Nanobody variants against a bacterial glutaredoxin domain-containing protein

Our target is a glutaredoxin domain-containing protein from bacteria, with this sequence: MQIMELYFYEDCEYSQIVIHTISKLKILDKITFKDIRLNPDYAKELEDLTGNITVPCLLKEEGFIKEAKEIRKYLVSNFL

We start from this nanobody, numbered sequentially along the chain: EVQLVESGGGLVQPGRSLTLSCAASGFLFSVFAMGWYRQAPGKQRELVAAIGTGGTEYADSVKGRFTISRDNAKNSIYLQMNSLRPEDTALYYCALITDFARVRDVDDLAYWGQGTQVTVSS

Predicted structure:
């Protein structure tokens, strides 16, 4: 697995579910965290890549995943 | 690789002061909160102090005596411990906090340092 990017904002409940999973899997160093509220350029990137600014969004080589449950499922399947 | 390295512990007399340091690496330091936790013999690990982007949190037993601070340029947090008491004796741990609302939920935290011993004794 290559470095993955997580688009999020800090107080987003669904983003925190994903971030918690990343922490428990001990893969925090494999993720680039892009807070779309602290850096508007990240929101622009996310919109350009995916068509909206909905977070959480996990970006990987094969594409992106937007649903917190699906992101968790992917991460558990690949890093547990 | 996430690393958290504590330093500054030691043996001190009651009423004296110590400063603990925690150097962090392997993650974007400014994105996450950090905290100090402690574990005395026979007790569960408990929050001492935490610092996030929106503020600080302290255990009631240390308010007014301990101060947490953060230096983003050095990727470090500090704990200034004043007016130390024998009951402050514990192994002190630095921890990464991904959800500041859950700082007291010790089992939710996954990244810990190895700890630095503080012993307050005559």
């Amino acid at each position: 697995m290559q470095i993955m990017e997580l688009y999020f904002y800090e107080d987003c409940e669904y983003s925190q579910i994903v971030i918690h999973t990343i922490s428990k899997l001990k893969i925090l160093d494999k993720i680039t965290f892009k807070d779309i509220r602290l850096n508007p350029d990240y929101a622009k990137e996310l919109e350009d890549l995916t068509g909206n600014i909905t977070v959480p969004c996990l970006l990987k080589e094969e594409g992106f995943i937007k649903e917190a449950k699906e992101i968790r499922k992917y991460l558990v399947s690949n890093f547990l | 690789e996430v690393q958290l390295v504590e330093s500054g512990g030691g043996l001190v007399q009651p009423g004296r002061s110590l400063t603990l340091s925690c150097a962090a690496s392997g993650f974007l330091f400014s994105v996450f909160a950090m905290g100090w936790y402690r574990q005395a013999p026979g007790k569960q690990r408990e929050l001492v102090a935490a610092i996030g982007t929106g503020g600080t949190e302290y255990a009631d037993s240390v308010k007014g005596r301990f101060t947490i601070s953060r230096d983003n340029a050095k990727n470090s947090i500090y704990l200034q411990m004043n007016s130390l008491r024998p009951e402050d004796t514990a192994l002190y741990y630095c921890a990464l906090i991904t959800d500041f609302a859950r700082v007291r939920d010790v089992d939710d935290l996954a990244y810990w340092g190895q700890g630095t011993q503080v012993t307050v004794s005559s």

Every structure and every effect on binding described here is predicted by computation, and none is measured.

The first variant changes G to A at position 26, in CDR1, and Y to W at position 111, in CDR3. Predicted affinity is lower. In the parent, meaning the best design so far, G26 only grazes target D29, while Y111 rests against target S23, K26 and L28 and hydrogen-bonds to the L28 backbone. The variant cannot be placed reliably on the target, and we cannot tell which change is responsible.

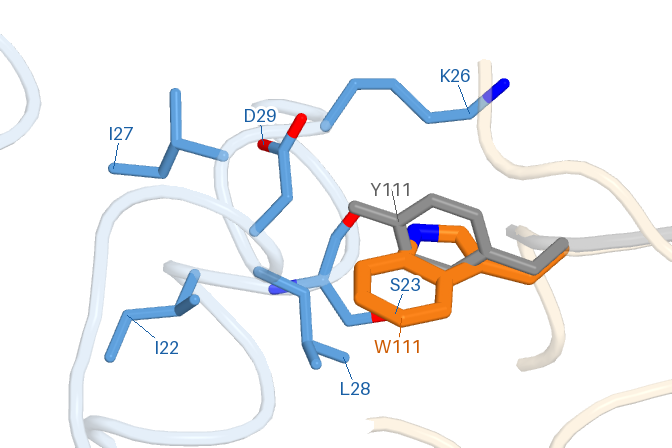
Y to W at position 111, overlaid on the parent's pose near target S23, K26 and L28, with the old side chain gray, the new one orange and target residues blue. In every panel, a dashed line is a polar contact in that particular model; the text counts only contacts that most of the models share.

Next we have F to L at position 32, in CDR1, with V to A at position 103, in CDR3. The pair is predicted to impair binding. The parent's F32 lies against target L28 and F33, whereas V103 has no lasting contact. That makes the lost aromatic ring the likelier cause, though the variant gives no dependable structure to check.

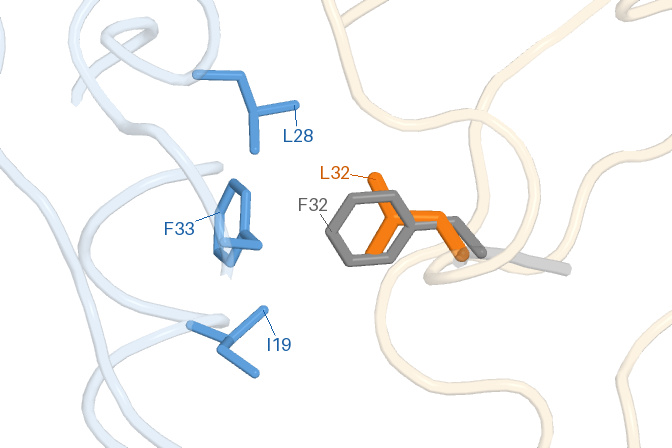
F to L at position 32, beside target I19, L28 and F33.

Now take A to D at position 110, in CDR3. Predicted affinity is about the same. Alanine touches target S23 and K26, and its backbone hydrogen-bonds to K26. Aspartate keeps all this and adds a hydrogen bond to target S23 and a salt bridge with target K24. The chemistry looks complementary, yet it brings no clear gain in this parent, and the change is not kept.

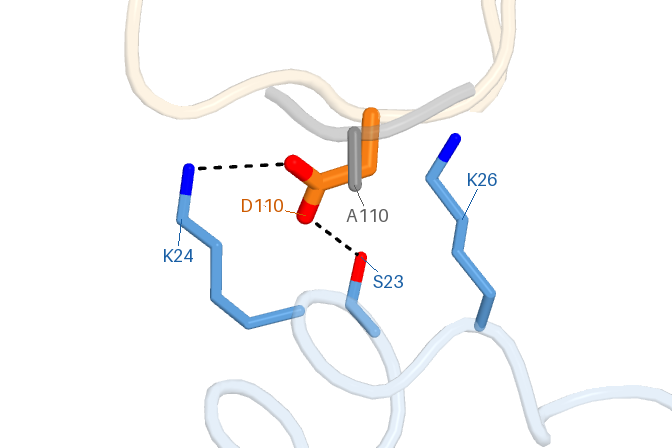
A to D at position 110, with target S23, K24 and K26.

In CDR2, changing T to Y at position 53 is predicted to impair binding. The threonine hydrogen-bonds to E10, on a loop of the target. Tyrosine also has a hydroxyl, but carries it at the far end of a bulky ring, which may not suit that spacing. This is only an inference, because the variant's placement is uncertain.

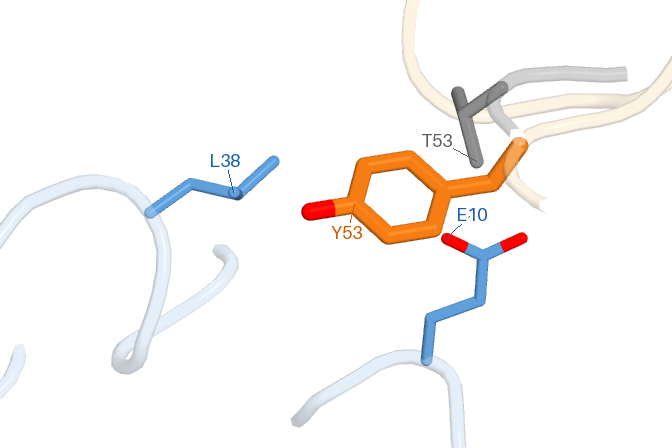
T to Y at position 53, near target E10 and L38.

With T to R at position 98, in CDR3, predicted affinity is far lower. Threonine sits against I19 on a target helix, and with arginine no convincing complex emerges. A long, charged side chain is probably hard to accommodate where a compact one meets a hydrophobic surface.

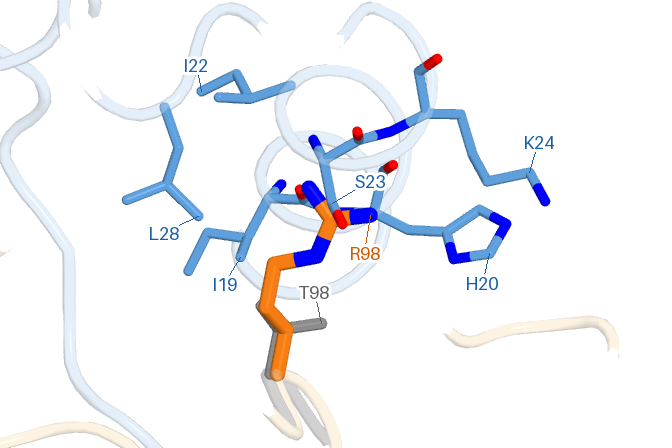
T to R at position 98, overlaid on the parent's pose near target I19, H20 and S23.

Back in CDR1, F to V at position 32 lowers predicted affinity. The variant has no reliable pose, but this time the change stands alone, so we can assign the loss to this position. Valine is hydrophobic too, which suggests that covering target L28 and F33 also takes the reach or the flat face of the ring.

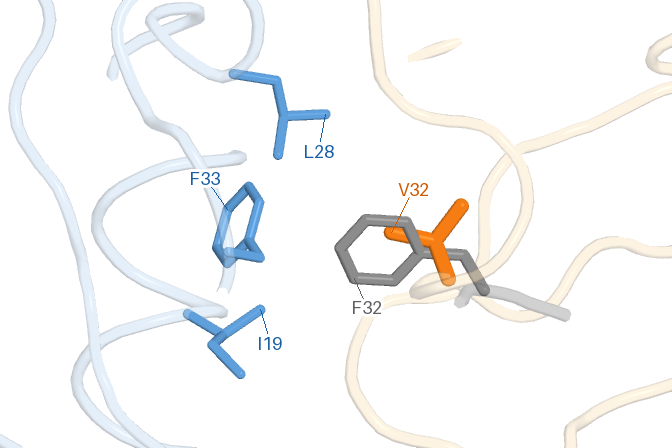
F to V at position 32, beside target I19, L28 and F33.

In the same loop, L to T at position 28 of the nanobody is predicted to improve binding. Leucine only brushes target F33, which lies in a strand. Threonine settles against that residue and hydrogen-bonds to its backbone, although nanobody F27 loses its packing against target L28. A short side chain with a hydroxyl seems well suited to an accessible stretch of strand backbone. This variant becomes the parent.

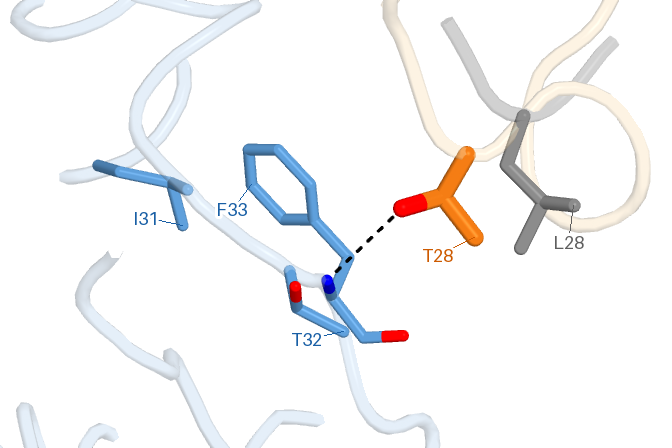
L to T at position 28, alongside target I31, T32 and F33.

From there, T to I at position 28 comes with F to L at position 32, and predicted affinity falls sharply. Isoleucine is branched like threonine but has no hydroxyl to offer the backbone of target F33. Leucine replaces the ring that meets target L28 and F33. Two neighbouring holds may be weakened at once, but we have no trustworthy pose and cannot divide the loss between them.

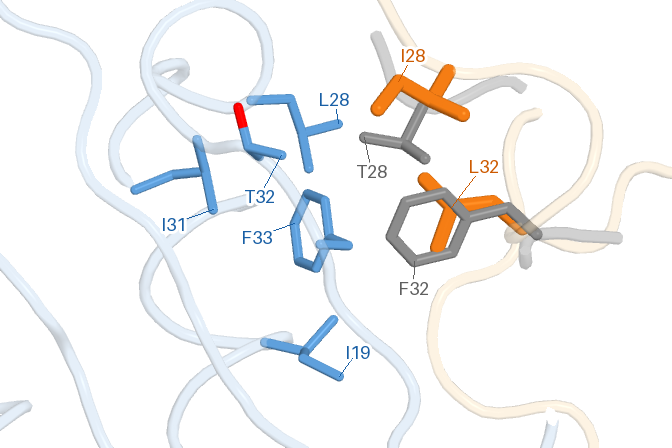
T to I at position 28 and F to L at position 32, with target L28, T32 and F33.

Changing D to A at position 107, in CDR3, leaves predicted affinity essentially unchanged. In the current parent the aspartate makes only glancing contact with target K24, and alanine does the same. An acid that is merely near a lysine apparently contributes little. The parent stays as it is.

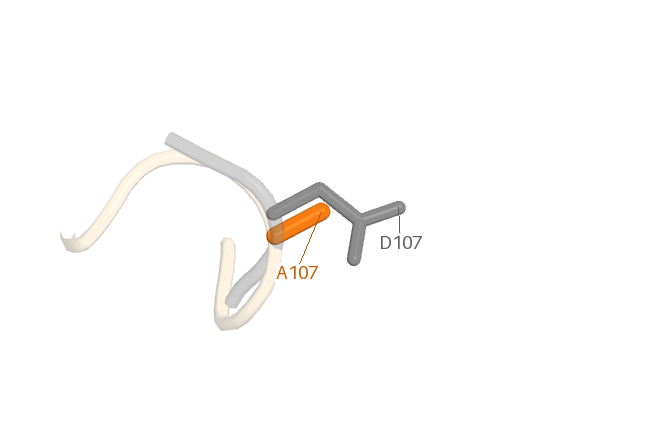
D to A at position 107, with no target residue close enough to draw.

Consider V to I at position 31, in CDR1. This is predicted to impair binding. Valine leans on target F8, and the larger isoleucine reaches both F8 and F33. Meanwhile nanobody T28 loses its hydrogen bond and its packing with that same F33. The extra carbon appears to gain a contact at the expense of a more useful one nearby.

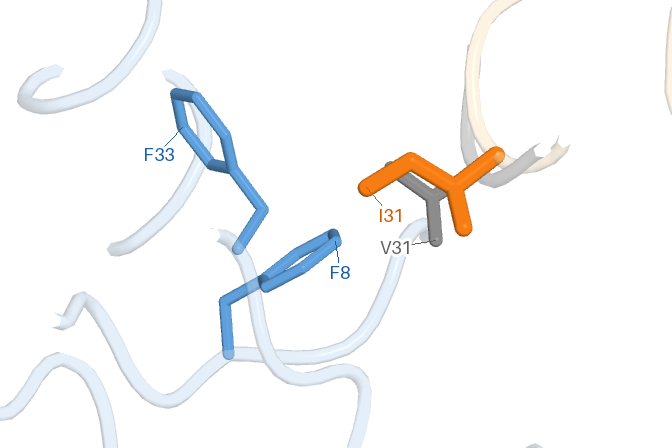
V to I at position 31, next to target F8 and F33.

The next variant combines A to Q at position 110 with Y to L at position 111, and its predicted affinity is lower. Glutamine gives up alanine's contacts with target K26, instead hydrogen-bonding to H20 and S23 and touching K24. Leucine only skims target S23 and L28, without tyrosine's hydrogen bonds to the target backbone. Among other shifts, nanobody F32 and L96 leave target L28, T53 loses its bond to target E10, and nanobody D99 comes near that like-charged glutamate. The new bonds seem not to repay this rearrangement.

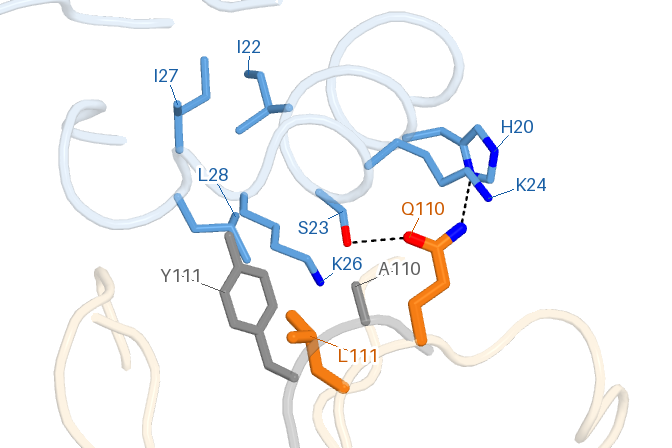
A to Q at position 110 and Y to L at position 111, among target H20, S23, K24, K26 and L28.

We now see A to D at position 110 in the parent that carries T28. Here predicted affinity is higher. Aspartate retains the backbone hydrogen bond to target K26, shifts its packing from K26 to S23 and K24, hydrogen-bonds to S23 and forms a salt bridge with K24. A short acid plausibly suits this serine and lysine on the helix. Much the same contacts bring no gain in the starting design, so the benefit seems to depend on context in a way the contacts do not explain. D110 is carried forward.

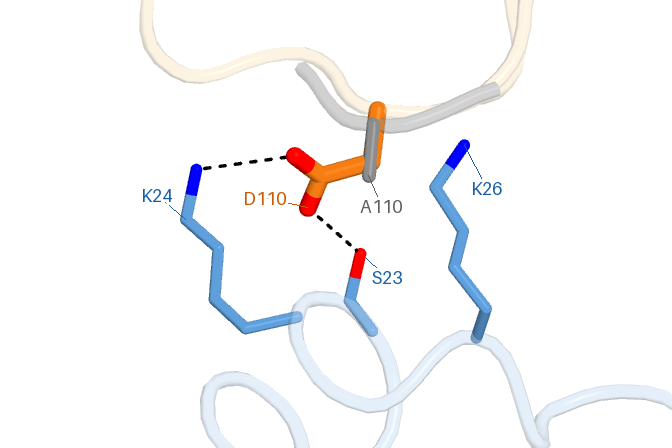
A to D at position 110, facing target S23, K24 and K26.

Then come A to G at position 33, in CDR1, and G to R at position 54, in CDR2. Together they are predicted to improve binding. Neither position holds a steady contact with the target before or after, so the contacts offer no explanation. Adding or removing glycine can alter the shapes a loop adopts, but that is conjecture, and neither change can take the credit alone. Both pass into the new parent.

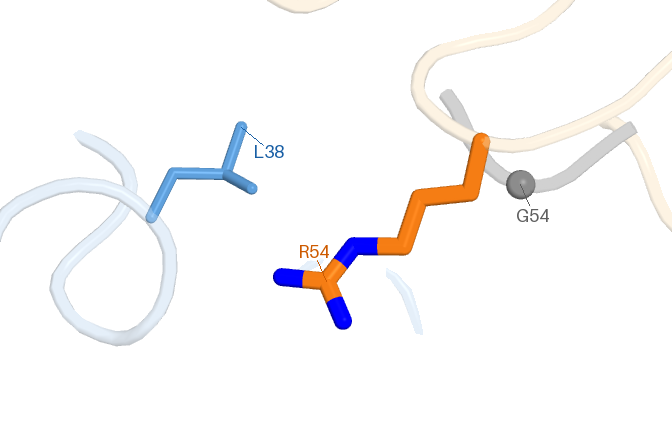
G to R at position 54, with target L38.

With T to Y at position 28 and Y to M at position 111, predicted affinity is much lower. The new tyrosine lies against target T32, and threonine's hydrogen bond and packing with target F33 are gone. Methionine still meets target K26 and L28 but misses S23. Nanobody V31, L96 and D110 also lose packing against target F8, L28 and S23, respectively. Both loops are disturbed, and a new backbone hydrogen bond from nanobody F100 to target E10 evidently does not compensate.

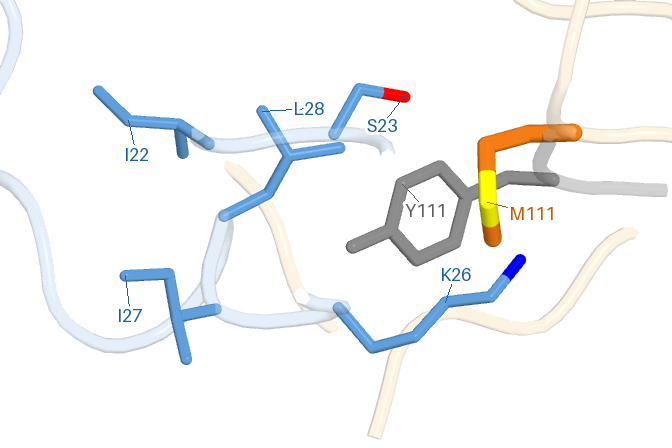
Y to M at position 111, near target S23, K26 and L28.

Turning to F to T at position 27, in CDR1, we find lower predicted affinity. Phenylalanine hardly touches target L28, while threonine packs against it and hydrogen-bonds to its backbone. Locally that looks like a gain, but nanobody L96 loses its contact with the same leucine. That loss, or a role for the ring in shaping CDR1, may account for the result.

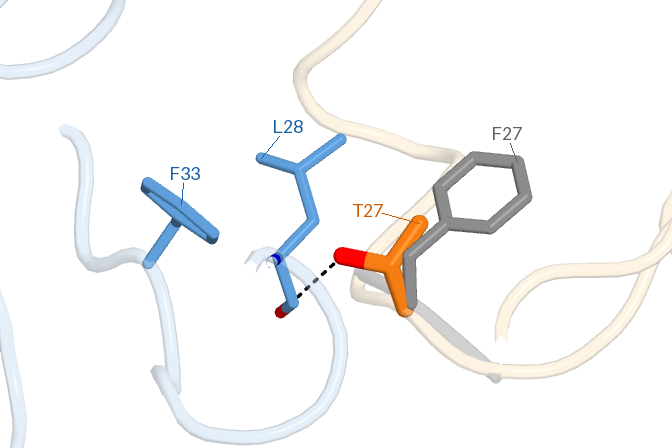
F to T at position 27, beside target L28 and F33.

In CDR3, L to I at position 96 together with D to P at position 110 makes little difference to predicted affinity. Isoleucine maintains the contact with target L28. Proline keeps only the packing against target S23, losing the salt bridge and hydrogen bonds. Elsewhere, nanobody F27 and V31 gain contacts with target L28 and F33, T98 trades target I19 for a hydrogen bond to S23, and D99 leaves target Q16. The gains and losses may roughly cancel, and we keep the parent.

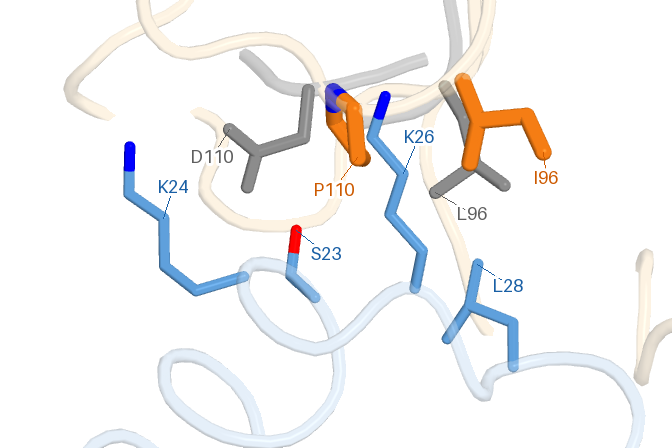
L to I at position 96 and D to P at position 110, with target S23, K24, K26 and L28.

On its own, Y to L at position 111 is predicted to impair binding. Tyrosine spans target S23, K26 and L28, whereas leucine finds no stable contact. Nanobody F32 and L96 both come away from target L28, and D110 stops packing against target S23, although the backbone of F100 gains a hydrogen bond to target E10. The effect of this one side chain thus seems to spread across the interface.

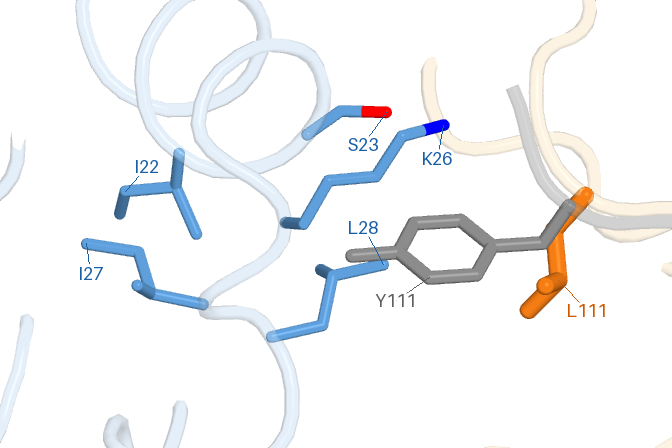
Y to L at position 111, near target S23, K26 and L28.

Another CDR3 variant pairs R to Y at position 104 with D to E at position 107. Predicted affinity stays about level. Position 104 has no steady contact with either side chain, and glutamate loses only aspartate's faint touch on target K24. This stretch appears peripheral to the interface, and neither change is kept.

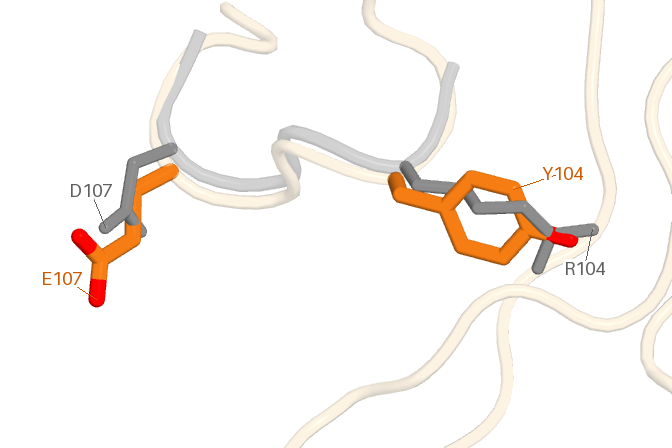
R to Y at position 104 and D to E at position 107, with no target residue close enough to draw.

Now take Y to A at position 111. It is predicted to leave binding about the same. Like leucine, alanine has no steady target contact, and nanobody F32, L96 and D110 lose the same packing. This time, however, nanobody V2 reaches target L28, F32 meets target I19, and G26 makes a backbone-to-backbone hydrogen bond with target D29. Perhaps the small side chain permits a compensating fit that leucine does not. Lost tyrosine contacts alone therefore cannot explain the outcomes at this position. The parent is retained.

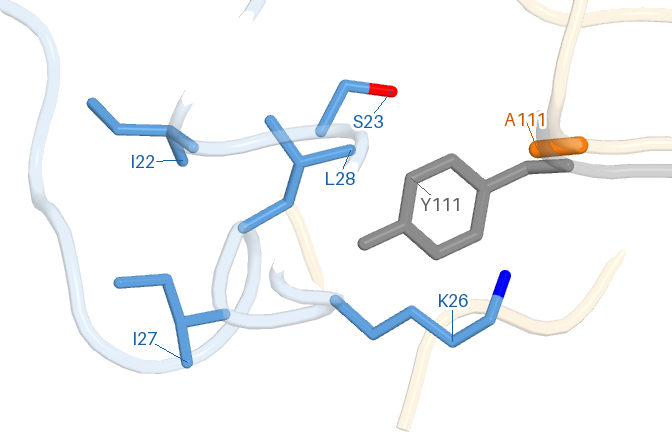
Y to A at position 111, near target S23, K26 and L28.

The best design overall carries L to T at position 28, A to G at position 33, G to R at position 54 and A to D at position 110. Its predicted affinity is far higher than that of the starting nanobody, and its interface is modelled with confidence.

Here is its sequence: EVQLVESGGGLVQPGRSLTLSCAASGFTFSVFGMGWYRQAPGKQRELVAAIGTRGTEYADSVKGRFTISRDNAKNSIYLQMNSLRPEDTALYYCALITDFARVRDVDDLDYWGQGTQVTVSS

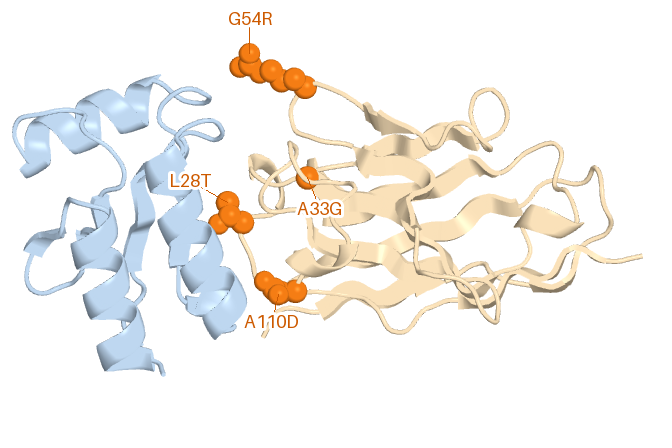
The whole final complex, with the target pale blue, the nanobody pale orange and the side chains that differ from the start as orange spheres.

So what does this target want from a binder? Along its strands, the predictions favor a small hydrogen-bonding threonine at nanobody position 28, reaching the backbone of target F33, and valine over isoleucine at position 31, against target F8. They favor phenylalanine at position 32, spanning target F33 and L28, with an aliphatic side chain at position 96 also covering that leucine. Compact threonines suit position 53, by target E10, and position 98, by target I19.

Near target S23 and K24, the predictions favor aspartate at position 110 once T28 is present, although proline does about as well when paired with isoleucine at position 96. At position 111, tyrosine fits and alanine is tolerated, but leucine is disfavored. G33 and R54 are favored as a pair for reasons the contacts leave open, and positions 104 and 107 tolerate the changes tried.

The predictions argue against arginine at position 98, tyrosine at position 53, and giving up the ring at position 27 or 32. They also caution against judging a side chain by its own new contacts, since here a local gain can come with a loss elsewhere and lower predicted affinity overall.